# Refining a minibinder against a bacterial TfoX/Sxy family protein

The starting design was a three-helix minibinder of 76 residues, with its first helix lying across strands and loops of a bacterial TfoX/Sxy family protein. All structures and binding effects were computed, not measured.

Target sequence: MQRIGSVRAKSMFGGHGIFLQGLMFGLIADCVLYFKVDQETEIEFKARGLEAFTYNKKGKEFKMSYYQAPEEALEDDEEMNLWANKAYGAALKAASKKRKK

Starting design: NNPGELSEDDLEFVKLVVAIIGTRALKNGASKKAKRRIVKRFKEVIQEIRENTSDPELRQETVDFIQDFIEMLESN

On helix 1, binder F13, L16 and I20 covered a largely hydrophobic surface, and R24 formed a salt bridge with target D30. Helix 2 touched the target's own F13, while helix 3 met target Y55 and K57. Each variant was compared with the baseline, the best design so far.

## 1. I20N

Binder I20 lay against target L27, A29, Y34 and F53. With asparagine there, predicted affinity decreased. No reliable pose emerged, perhaps because a small amide covered this nonpolar patch poorly.

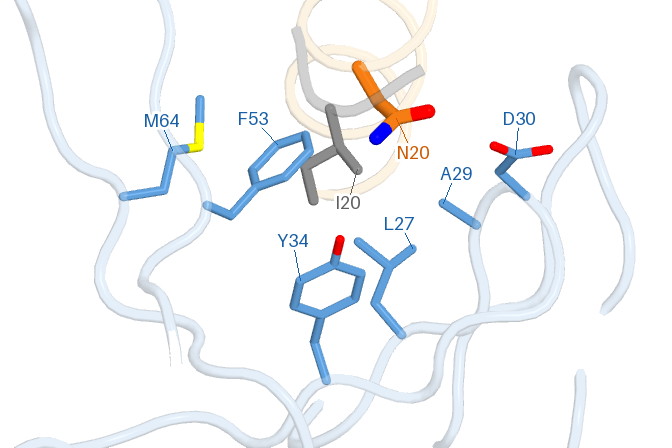
I20N near target L27, A29, Y34 and F53, with the old side chain gray, the new one orange and target residues blue. Here and below, any dashes link polar atoms that lie close in one sampled model; only those that persist from model to model count as bonds in the text.

## 2. F13L/I21V

Binder F13 touched target M12, F13, G17, M24 and L27, while I21 had no steady partner. The variant scored level with the baseline and was set aside. Leucine still reached target M12, G17 and M24, which may have sufficed, and V21 grazed target D30.

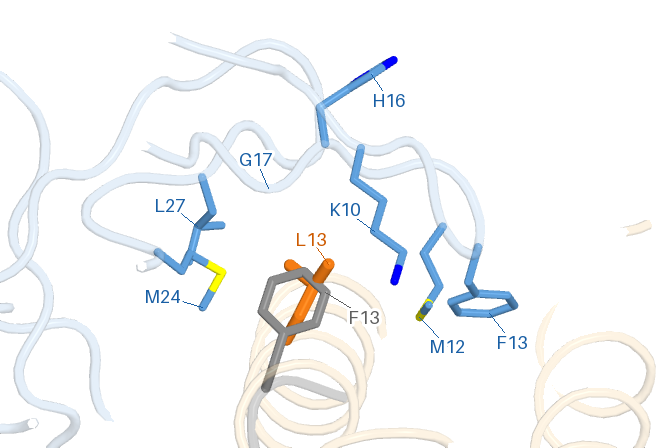
F13L among target M12, F13, G17, M24 and L27.

## 3. F65W/D68L

On helix 3, F65 rested on target Y55, and D68 formed a salt bridge with target K57. The variant was predicted to bind worse and could not be placed confidently. The lost charge, the larger ring or both may have been responsible.

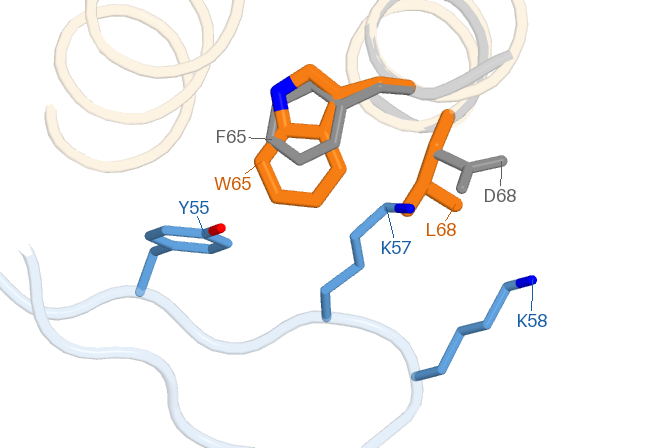
F65W/D68L laid onto the earlier pose, beside target Y55, K57 and K58.

## 4. L16Y

Binder L16 contacted target M64 and Y66. Predicted affinity was essentially unchanged, so leucine stayed. Tyrosine additionally reached target M24 and L27, without evident benefit.

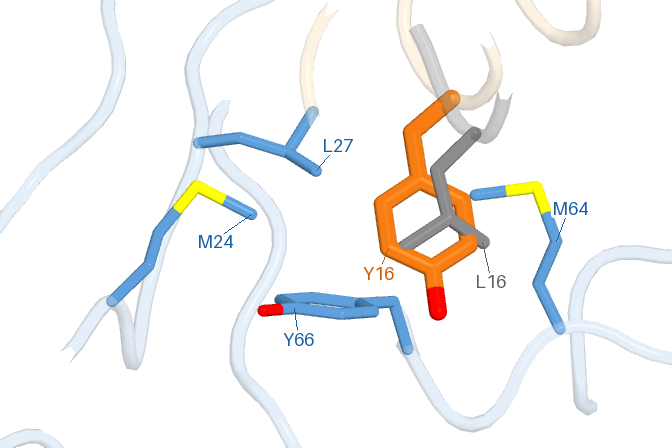
L16Y beside target M24, L27, M64 and Y66.

## 5. V17M/I20H

Binder V17 only brushed target F13 and G15, while I20 occupied the patch around target A29. Predicted affinity increased, and this variant became the baseline.

In a shifted pose, M17 packed against target M12, F13 and G15, while H20 touched target A29 and F53 and hydrogen-bonded to D30. Binder E8 reached target K98, and binder D9 bonded to the backbone of target M24, though binder V14 and T23 lost some packing. Methionine's reach and histidine's polar ring may both have helped.

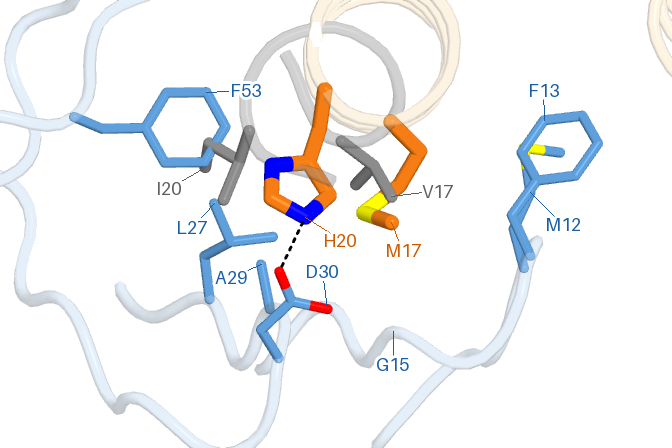
V17M/I20H with target M12, F13, G15, A29, D30 and F53.

## 6. T23Y

Binder T23 now touched target N56 and hydrogen-bonded to its backbone. The tyrosine variant underperformed in silico. It kept the packing but lost that bond, as well as one between binder E12 and target Y66, suggesting that these polar contacts mattered.

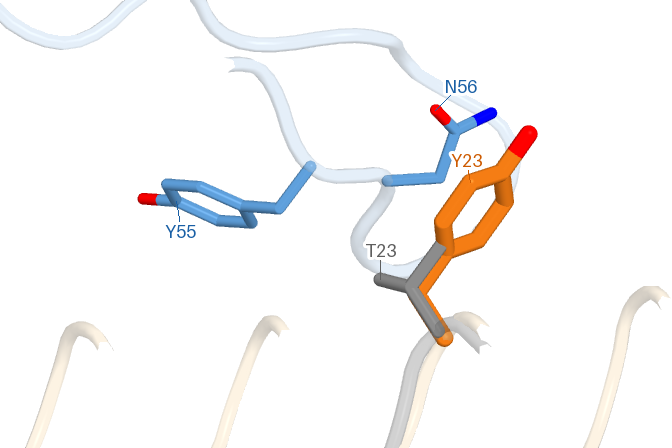
T23Y beside target Y55 and N56.

## 7. V45K

On helix 2, V45 touched target F13. The lysine variant scored above the baseline and replaced it. K45 reached target M12 as well as F13, while binder D9 and L16 gained packing against target M24. No new salt bridge appeared, so lysine's long hydrocarbon stem probably supplied the benefit.

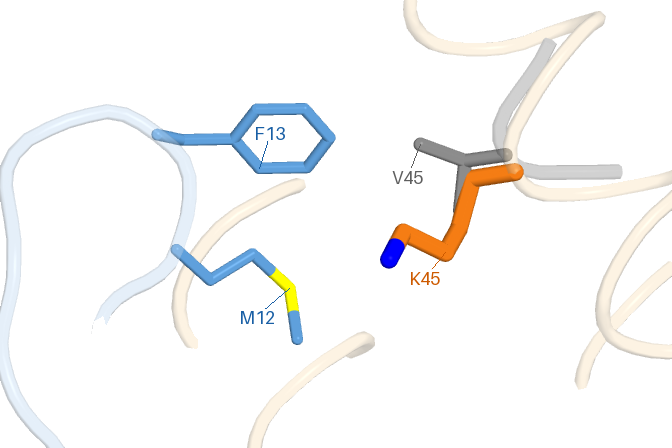
V45K beside target M12 and F13.

## 8. F13N/R41I

Binder F13 now sat in a pocket that included target M12, G17, F19, M24 and L27, and binder R41 leaned on target F13. Predicted affinity was far lower, with no dependable pose. An amide likely filled the hydrophobic pocket poorly, although R41I may have contributed.

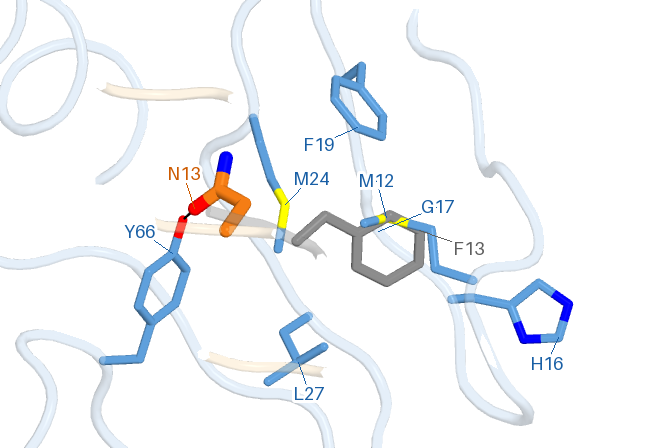
F13N among target M12, G17, F19, M24 and L27.

## 9. F13L

The same binder ring, which also touched target K10, S11 and H16, was changed alone. This variant scored below the baseline. Leucine lost target S11, H16 and L27, and new contacts elsewhere did not compensate. Since F13L/I21V had been neutral, the ring may have mattered more in the shifted pose.

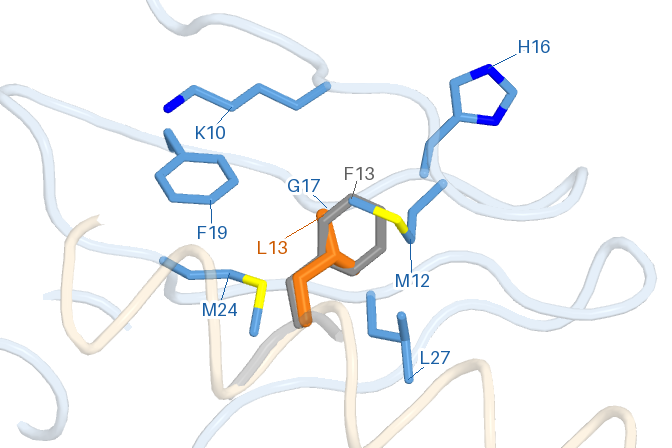
F13L among target K10, M12, H16, F19, M24 and L27.

## 10. E57D

Binder E57, on helix 3, made no lasting contact with the target. Predicted affinity held steady, and the baseline stood. Aspartate likewise found no partner, consistent with a conservative change outside the interface.

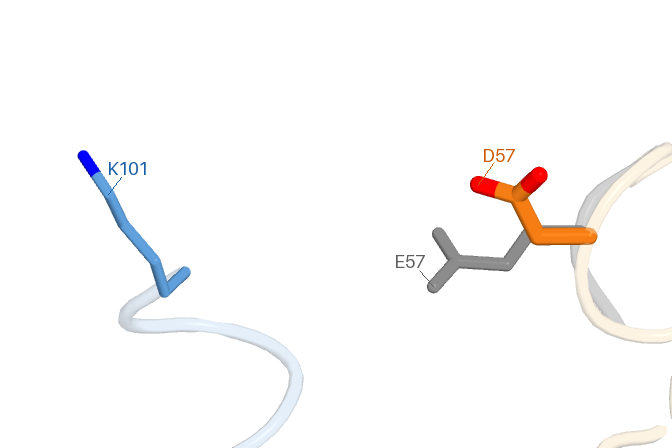
E57D with target K101.

## 11. F13Y/A19K

Binder F13 filled its pocket, and A19 lay against target Y55. The variant was predicted to bind far worse, and its placement was uncertain. Burying a hydroxyl or crowding target Y55 with lysine could each explain the loss.

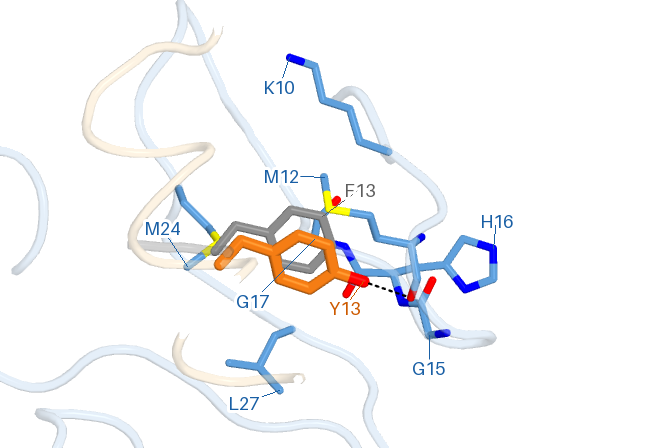
F13Y among target M12, H16, G17, M24 and L27.

## 12. E8D/H20I

Binder E8 formed a salt bridge with target K98, while H20 touched target A29, D30 and F53. Together the changes decreased predicted affinity. The shorter D8 had no steady partner, I20 retained only target F53, and binder E12 lost hold of target Y66. Either change could have loosened helix 1.

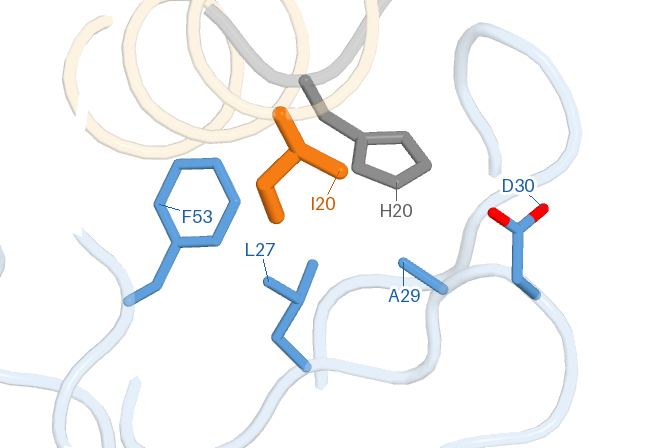
H20I near target L27, A29, D30 and F53.

## 13. A19G

The methyl group of binder A19 rested on target Y55. Predicted affinity was higher without it, and G19 was carried forward. Glycine scarcely met that tyrosine, binder T23 gained packing against target N56, and binder D9 and L16 lost theirs against target M24. The helix may have settled more comfortably, but the contacts did not clearly explain the gain.

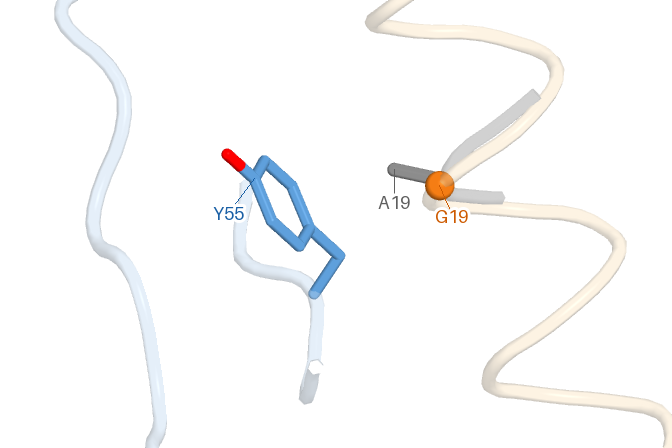
A19G beside target Y55.

## 14. L16A/M72E

Binder L16 touched target L27, F53, M64 and Y66, while M72, on helix 3, lay along target K57 and K58. The variant outperformed the baseline in silico, and both changes were kept.

A16 retained all of leucine's partners except target Y66, and E72 hydrogen-bonded to the backbone of target K58. Binder M17 and F69 gained contacts with target M12 and N56, respectively. Glutamate plausibly suited the neighboring lysines, and alanine may have eased the fit, but neither was tested alone.

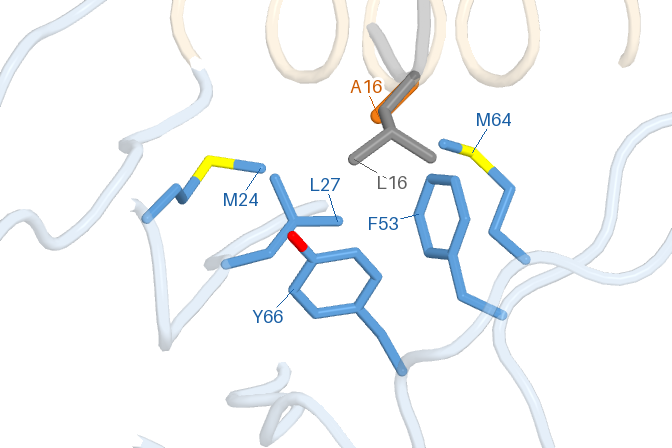
L16A among target L27, F53, M64 and Y66.

## 15. A16F

Binder A16 faced target L27, F53 and M64. With phenylalanine, predicted affinity decreased sharply, although the ring kept those partners and added target Y34. The contacts alone did not explain this. Tyrosine had been tolerated here in the starting design, so the later pose may have left less room.

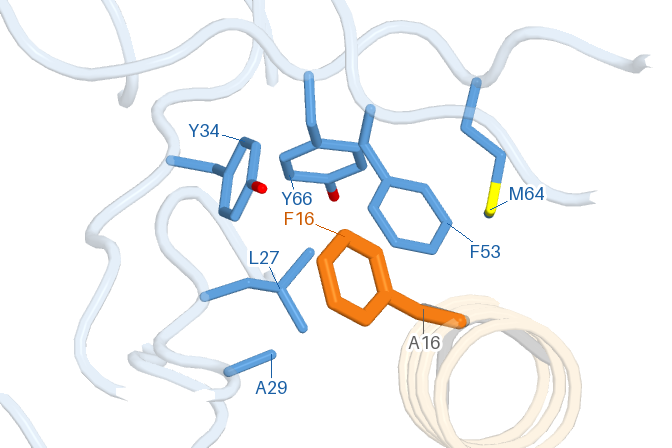
A16F among target L27, Y34, F53 and M64.

## 16. E12W/H20Y

Binder E12 formed a salt bridge with target K36, hydrogen-bonded to target Y66 and touched target M64, while H20 bonded to target D30. The variant scored far below the baseline. W12 packed against target M24, M64 and Y66 without glutamate's polar bonds, whereas Y20 preserved the bond to target D30. Losing those bonds was a plausible cause, though tyrosine's bulk may also have hurt.

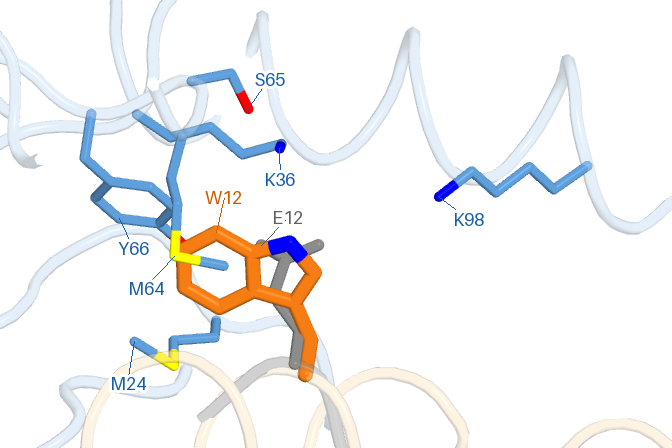
E12W near target M24, K36, M64 and Y66.

## The final design

Variant 14 was the best overall. It carried L16A/V17M/A19G/I20H/V45K/M72E and was predicted to bind far better than the starting design, with a confidently modelled interface.

Final sequence: NNPGELSEDDLEFVKAMVGHIGTRALKNGASKKAKRRIVKRFKEKIQEIRENTSDPELRQETVDFIQDFIEELESN

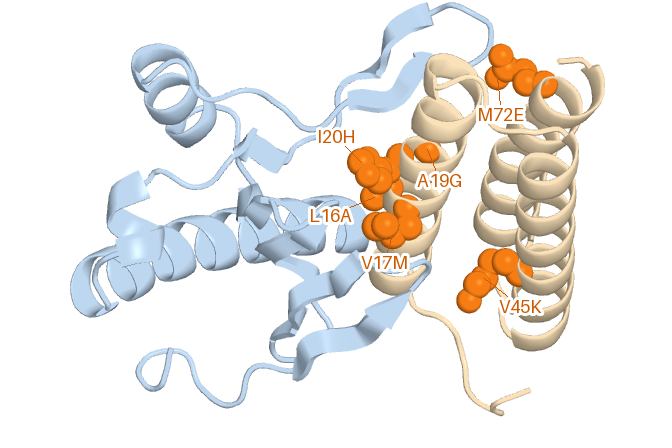
The final complex, with the target pale blue, the binder pale orange and changed side chains as orange spheres.

## What this target wants from a binder

The predictions favored a hydrophobic center, with phenylalanine at binder position 13 filling the pocket and long, flexible side chains at 17 and 45 covering target M12 and F13. In the final pose they favored small residues nearby, alanine at 16 and glycine at 19.

Around this center, the preferred design matched the target's polar groups. Binder H20 and R24 met target D30, and T23 bonded to the backbone of target N56. Acidic binder residues at 8, 10, 12, 68 and 72 faced target lysines. Support for A16, M17, H20 and E72 came largely from paired changes.

The predictions argued against asparagine at binder position 20, tyrosine at 23 and, in the later designs, replacing F13 or placing phenylalanine at 16. Variants that traded salt bridges for hydrophobic side chains also fared poorly, and touching more target residues did not by itself raise predicted affinity.